The site on this Pseudomonas DUF1353 domain-containing protein posed a problem of mixed chemistry. Its mostly helical surface set tryptophan and aliphatic side chains beside acidic and basic ones, so a binder had to cover nonpolar patches while accommodating the charges around them.

Target sequence: MTFDLPYVGNGPGQFSSIPPLLPYKVGEWVLLDDLIYTDKTGRQHNAPKYFITDLASIPWITQPIFNSVDTRIEGVGHDWLYCFNQLPRAQCDALLREMLLVTGCDSARAELIYAGVRVGGSSRYTACTGGPKREDFAWEYMTPSEVKIYESAYKLAGLHV

Starting nanobody: EVQLVESGGGLVQPGGSLRLSCAASGRISSIGVLGWYRQAPGKGRELVAGIYTSDDIAGYADSVKGRFTISRDNAKNTLYLQMNSLRPEDTAVYYCAFFEISFDDYDDDDIEYWGQGTLVTVSS

Folding the sequences together gives this model.
């Protein structure tokens, strides 16, 4: 059971939904439910079901630190924030650090991971200009009604297809 | 305030070696990353090697791993890139950079210091 409390600001953030991931293609994973993170200011960040992630927003320079900490779900959230491309990159990277602390990463390692994405993340963020693309979702896993919902969300949210 | 000056670029044949130097003036803080970037013609700038200033942990792009070595000499305030087994695809302008990580809150206020670049050409 996920325990959701009202978030009133000035405290740590909270995951209210952490989805299962399914292998999709080599080096890729698909979300089987929404990933939902409410940050320390009360703003909610939702990576949608069927998003395909390869953790490309987490650059190789973090590998020595990353191998000592399992940061997969935080990395999925960060990959979505880059792909969504609505927040400045610095905010996306600060959210990664925040998510790491919330899930129990020690502060020293979280700072090093943060430094790594500040240094190495800009080309991936720039490649996401214009927001999510049709190929960022596993449409073949959707029911017809889900396809309709996602196509409507693209129209209303201005997402690219 | 930090200033970075690269040197050591030049023309070299495939399989050859070069050592790039980056002399820093000013204080390199213990919270940041020193890195070598490169930019080939018509392409974006990419990080090829970086070193964390807190503990000198180094990382390398897959394309240079095993061929390039990043190192620091803190007494001389100098960053190095030893480039061995050079290939034509390593041809680029190489830049030294220091990213001083500012603390927290959602500002997009990076403190970045860049050198002027040094050209490396790998050609027969």
């Amino acid at each position: 059971m996920t325990f959701d409390l009202p978030y009133v600001g000035n405290g740590p953030g909270q995951f209210s939904s952490i989805p299962p991931l399914l292998p999709y293609k080599v080096g890729e994973w698909v979300l089987l439910d929404d990933l939902i993170y409410t940050d320390k200011t009360g703003r909610q960040h939702n990576a949608p079901k069927y998003f395909i992630t390869d953790l490309a927003s987490i650059p190789w320079i973090t590998q020595p630190i990353f191998n000592s900490v399992d940061t997969r779900i935080e990395g999925v959230g960060h990959d979505w924030l880059y792909c969504f491309n609505q927040l400045p990159r610095a905010q996306c990277d600060a959210l990664l650090r925040e998510m790491l602390l919330v899930t129990g990463c020690d502060s020293a390692r979280a700072e090093l991971i943060y430094a790594g994405v500040r240094v190495g993340g800009s080309s991936r963020y720039t490649a996401c200009t214009g927001g999510p693309k049709r190929e960022d979702f596993a449409w073949e896993y959707m029911t017809p009604s889900e396809v309709k919902i996602y196509e409507s969300a693209y129209k209303l949210a201005g997402l690219h297809v | 305030e930090v200033q970075l000056v690269e040197s050591g670029g030049g023309l070299v044949q495939p399989g050859g070696s070069l050592r790039l130097s980056c002399a820093a003036s000013g204080r390199i803080s213990s919270i940041g990353v020193l890195g070598w970037y490169r930019q080939a013609p018509g392409k974006g700038r990419e990080l090829v090697a970086g070193i964390y200033t807190s503990d000198d942990i180094a990382g390398y792009a897959d394309s240079v791993k095993g061929r390039f070595t990043i190192s620091r000499d803190n007494a001389k305030n100098t960053l190095y890139l030893q480039m061995n087994s050079l290939r034509p695809e390593d041809t680029a302008v190489y830049y030294c950079a220091f990213f001083e990580i500012s603390f927290d809150d959602y500002d997009d206020d990076d403190i970045e210091y860049w050198g002027q670049g040094t050209l490396v050409t790998v050609s027969s």

All structures and changes in binding came from computation, with nothing measured. Residues are numbered sequentially along each chain, without an antibody numbering scheme. Each design was built from and compared with the reference, the best sequence up to that point.

## Design 1: position 59

Owing to G to I at position 59, the predicted complex weakened greatly. This CDR2 glycine had only grazed target W60. The isoleucine variant had no reliable modelled pose, so contacts could not explain the loss. The starting nanobody remained the reference.

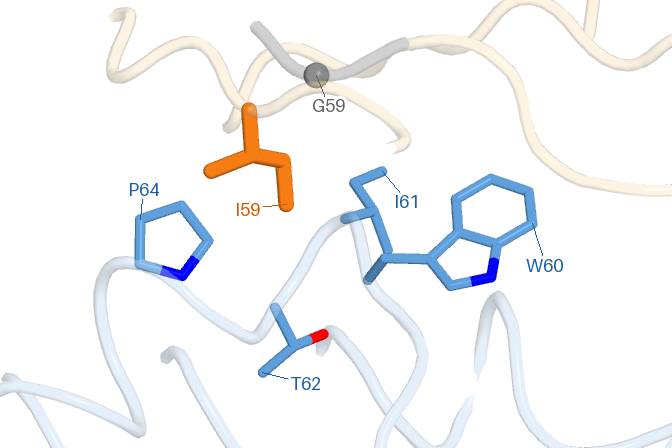
G to I at position 59 beside target W60, I61, T62 and P64, with the old side chain gray, the new one orange and target residues blue. Only one of the repeated predictions is pictured each time, with dashes for its possible hydrogen bonds; only those that persist from model to model count as bonds in the text.

## Design 2: position 52

With Y to I at position 52 applied, predicted binding was reduced. In CDR2, Y52 had hydrogen-bonded to the backbone of target I61 and L112 and lain against I61, I65, L112, A115 and G116. The variant could not be placed with confidence, but isoleucine lacks both the hydroxyl and the broad ring, which probably mattered. Tyrosine stayed.

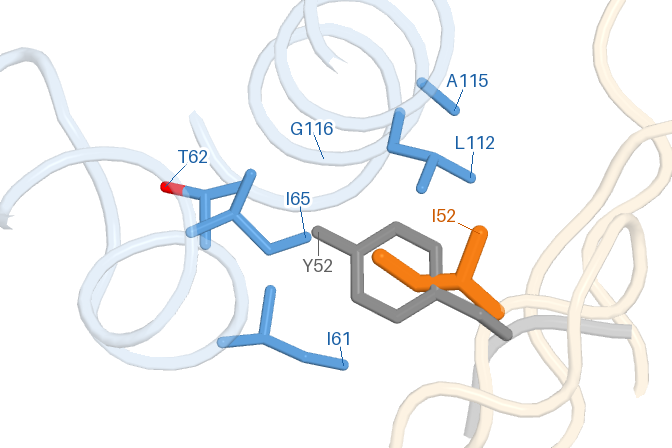
Y to I at position 52 among target I61, I65, L112, A115 and G116.

## Design 3: position 54

Relative to the reference, S to R at position 54 was predicted to favor complex formation. The CDR2 serine had hardly reached target L112. Arginine laid its long chain against A108 and L112 and formed a salt bridge with E111, apparently outweighing the loss of the hydrogen bond from binder Y52 to L112. This design became the reference.

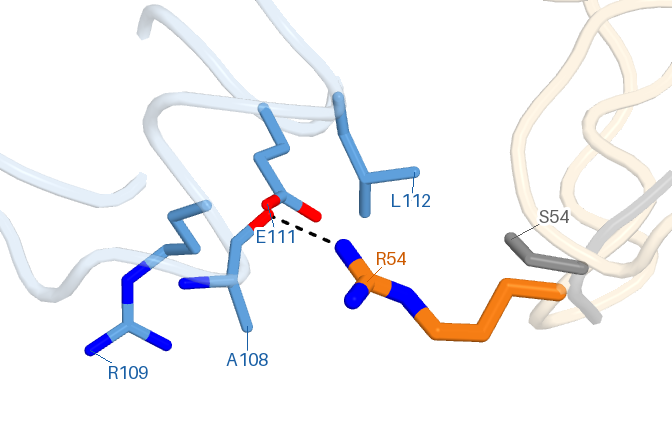
S to R at position 54 near target A108, R109, E111 and L112.

## Design 4: positions 50 and 59

Owing to G to V at position 50 and G to I at position 59 together, the modelled complex strengthened greatly. Both CDR2 glycines had made only marginal contact. V50 now rested on target I61, and I59 covered W60, I61 and P64, while binder Y52 gave up its packing on I61 and binder I57 its packing on P64.

Burial of this nonpolar patch plausibly drove the gain. Since I59 had fared badly in design 1, its effect seemed to depend on V50, R54 or both. Neither new substitution was isolated here, and both entered the reference.

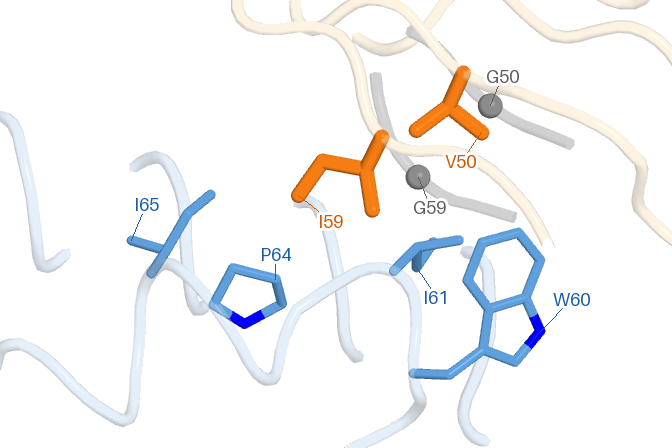
G to V at position 50 and G to I at position 59 beside target W60, I61, P64 and I65.

## Design 5: position 110

With D to W at position 110 applied, computed binding fell sharply. The CDR3 aspartate had formed a salt bridge with target R118, whereas tryptophan lay against R89 and R118 without offering a countercharge. Binder S102 gained a backbone hydrogen bond to target Y114, and binder D105 a salt bridge with R97, but these apparently could not compensate. D110 was retained.

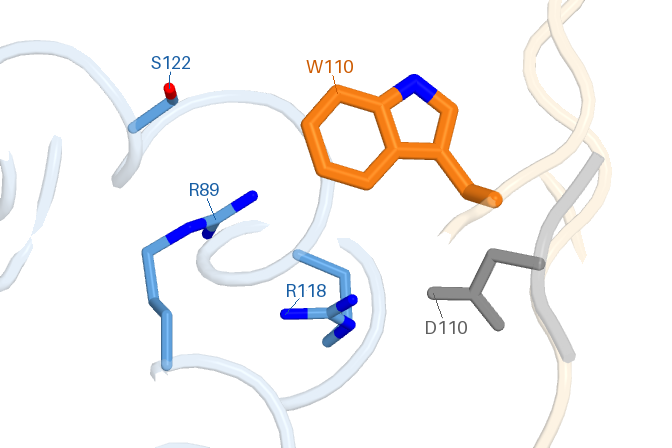
D to W at position 110 near target R89, R118 and S122.

## Design 6: position 103

Relative to the reference, F to L at position 103 favored association in the prediction. Both side chains at this CDR3 position touched target R97, E111 and Y114, so the contacts left the gain unexplained. The smaller leucine may simply have fitted more easily. It was carried into the reference.

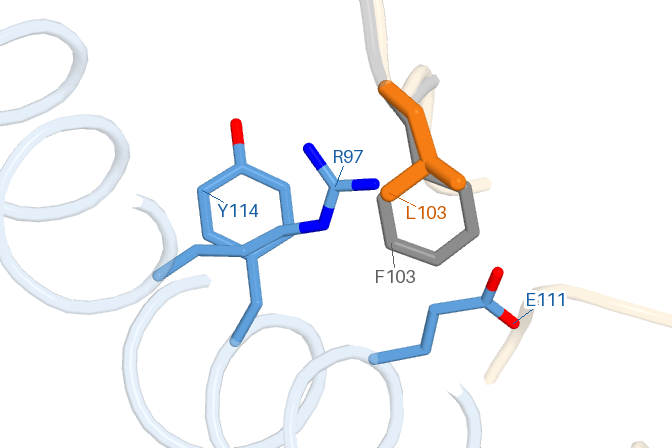
F to L at position 103 beside target R97, E111 and Y114.

## Design 7: position 59

Owing to I to L at position 59, the complex was expected to be much weaker. Leucine kept contact with target I61 and P64 but lost W60. Because the two residues are isomers, shape seemed responsible: isoleucine branches at the beta carbon, one atom nearer the backbone. I59 stayed.

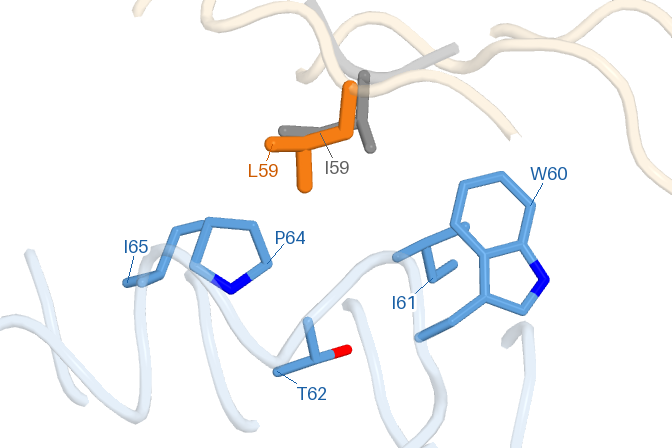
I to L at position 59 near target W60, I61, P64 and I65.

## Design 8: position 55

With D to T at position 55 applied, modelled binding declined. Threonine settled against target L112, which the CDR2 aspartate had only brushed, but neighboring binder R54 lost its packing on A108 and L112. The new contact seemed to come at the expense of more useful ones, and the substitution was dropped.

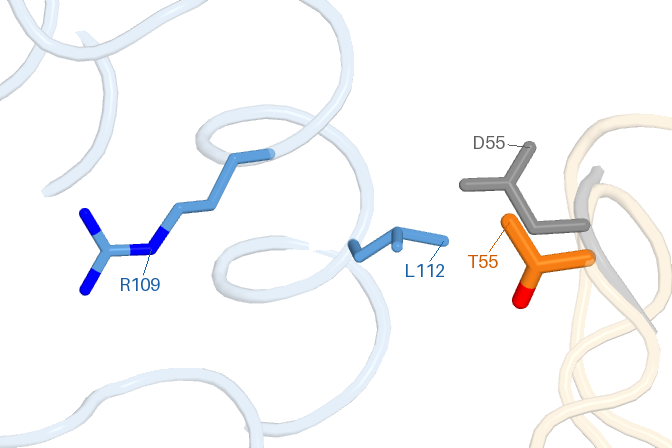
D to T at position 55 beside target R109 and L112.

## Design 9: position 59

Relative to the reference, I to V at position 59 left predicted complex formation about the same. Valine, also beta-branched, preserved the contacts with target W60, I61 and P64. Taken with the leucine result, this suggested that branching mattered more than length in this background. The reference kept I59.

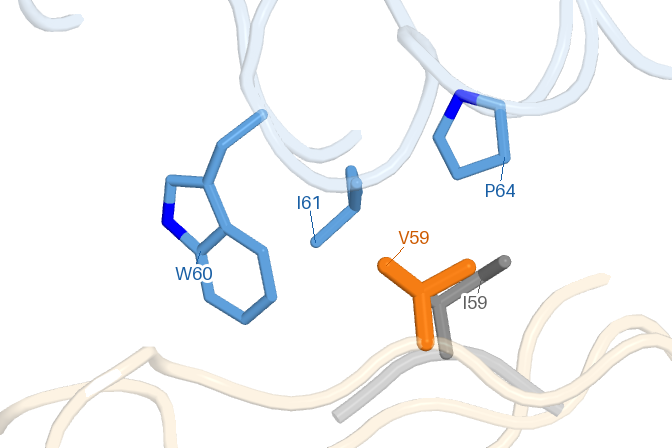
I to V at position 59 beside target W60, I61 and P64.

## Design 10: position 110

Owing to D to Q at position 110, the computed complex weakened. The salt bridge with target R118 disappeared, and glutamine made only glancing contact with R118 and V119. A neutral polar group appeared to be a poor replacement for the carboxylate, so D110 remained.

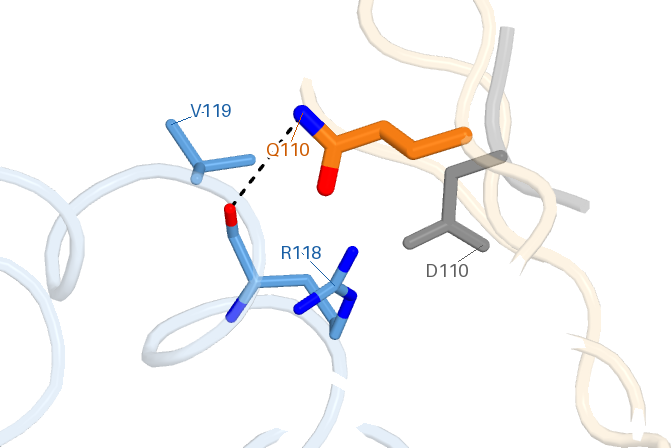
D to Q at position 110 near target R118 and V119.

## Design 11: positions 55 and 105

With D to T at position 55 and D to S at position 105 applied, binding was predicted to decrease. T55 again met target L112 while binder R54 lost A108 and L112. In CDR3, serine gave up the salt bridge with target K40 and scarcely reached Y114. Binder I31 gained contact with target E111, and binder Y106 lost Q91. T55 alone had already been unfavorable, so the loss could not be assigned to S105. Neither was kept.

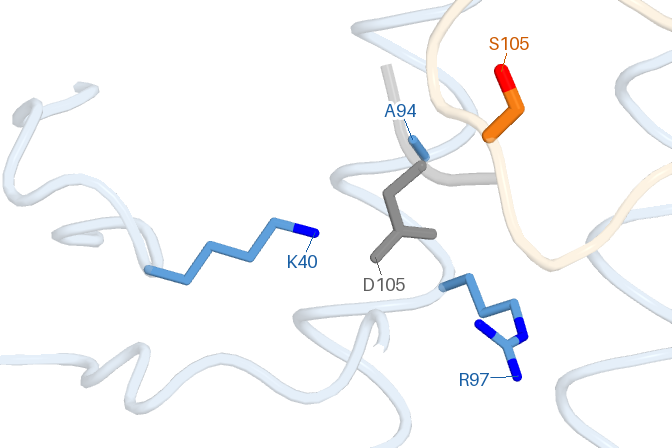
D to S at position 105, one of the paired substitutions, near target K40, A94 and R97.

## Design 12: position 110

Relative to the reference, D to N at position 110 strongly disfavored the modelled complex. Asparagine still lay against target R118 but formed no salt bridge. It is nearly the same shape as aspartate, which pointed to the negative charge as what all the replacements here had lacked. The reference was unchanged.

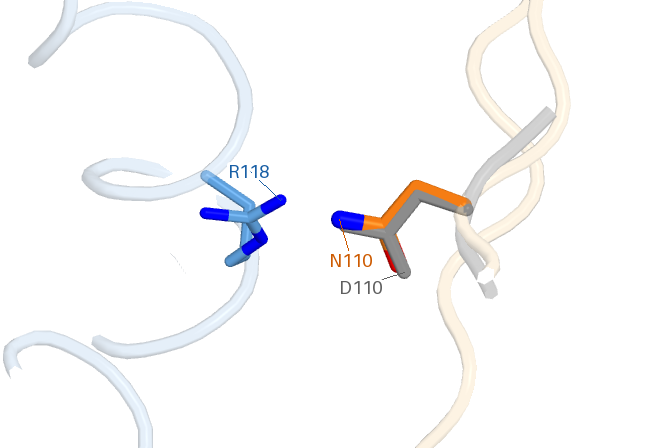
D to N at position 110 beside target R118.

## Design 13: position 55

Owing to D to Q at position 55, the predicted complex lost strength. Glutamine packed against target L112, and binder R54 lost contact with A108. As with threonine, disturbance of R54 was a plausible cause, although removal of the negative charge could also have contributed. D55 stayed.

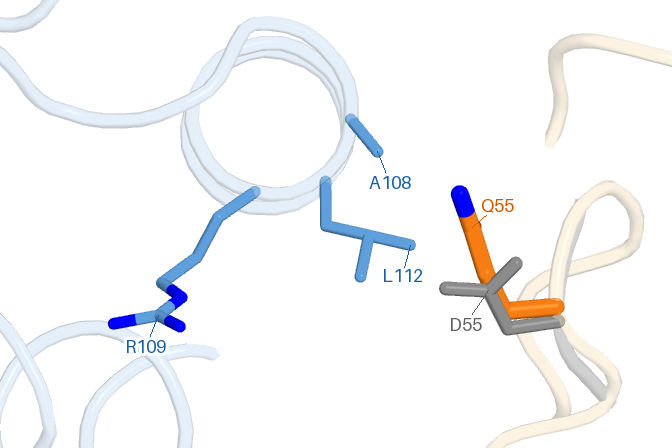
D to Q at position 55 near target A108, R109 and L112.

## Design 14: position 102

With S to T at position 102 applied, expected binding was essentially maintained. Either residue at this CDR3 position only skimmed target Y114. Binder D105 lost its salt bridge with target K40, suggesting that this pairing contributed little. The reference kept S102.

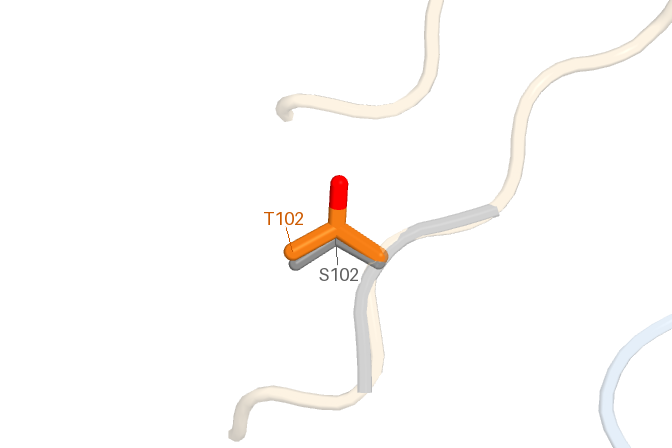
S to T at position 102, with no target residue close enough to be drawn.

## Design 15: position 50

Relative to the reference, V to A at position 50 was computed to disfavor association strongly. Alanine still touched target I61, and binder Y52 regained contact with it, but binder V33 lost target A115. Valine's extra bulk probably filled space and supported the surrounding packing. V50 was retained.

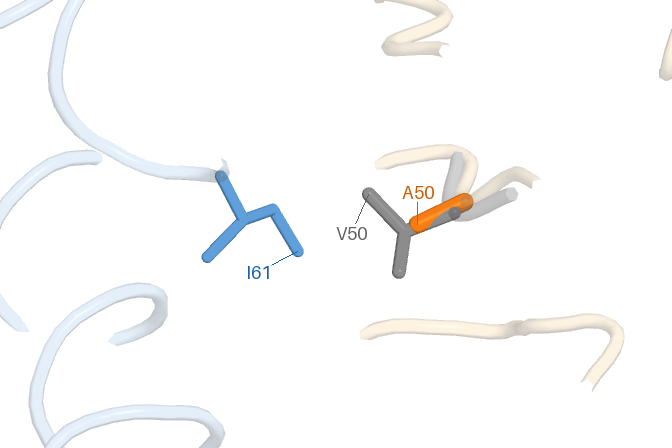
V to A at position 50 beside target I61.

## What the predictions favored

The best overall was design 6, carrying V50, R54, I59 and L103. It had a confidently modelled interface and was predicted to bind far better than the starting nanobody.

Final sequence: EVQLVESGGGLVQPGGSLRLSCAASGRISSIGVLGWYRQAPGKGRELVAVIYTRDDIAIYADSVKGRFTISRDNAKNTLYLQMNSLRPEDTAVYYCAFFEISLDDYDDDDIEYWGQGTLVTVSS

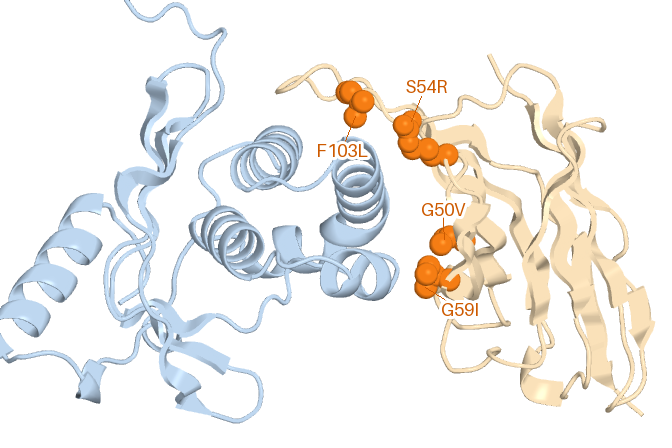
The whole final complex, with the target pale blue, the binder pale orange and side chains that differ from the start shown as orange spheres.

Over target W60, I61 and P64, the predictions favored beta-branched nonpolar residues: valine at binder position 50 with isoleucine or valine at 59. They also favored tyrosine at 52 reaching the target I61 backbone, arginine at 54 pairing with target E111, leucine over phenylalanine at 103, and aspartate at 110 opposite target R118. Binder V33, F99, I101, Y106 and D108 contacted the target as well but were never varied.

The predictions argued against removing the charge at 110, shrinking V50, exchanging Y52 for isoleucine, placing leucine at 59, or introducing I59 by itself into the starting sequence. Threonine and glutamine at 55 were also disfavored, despite their closer contact with target L112.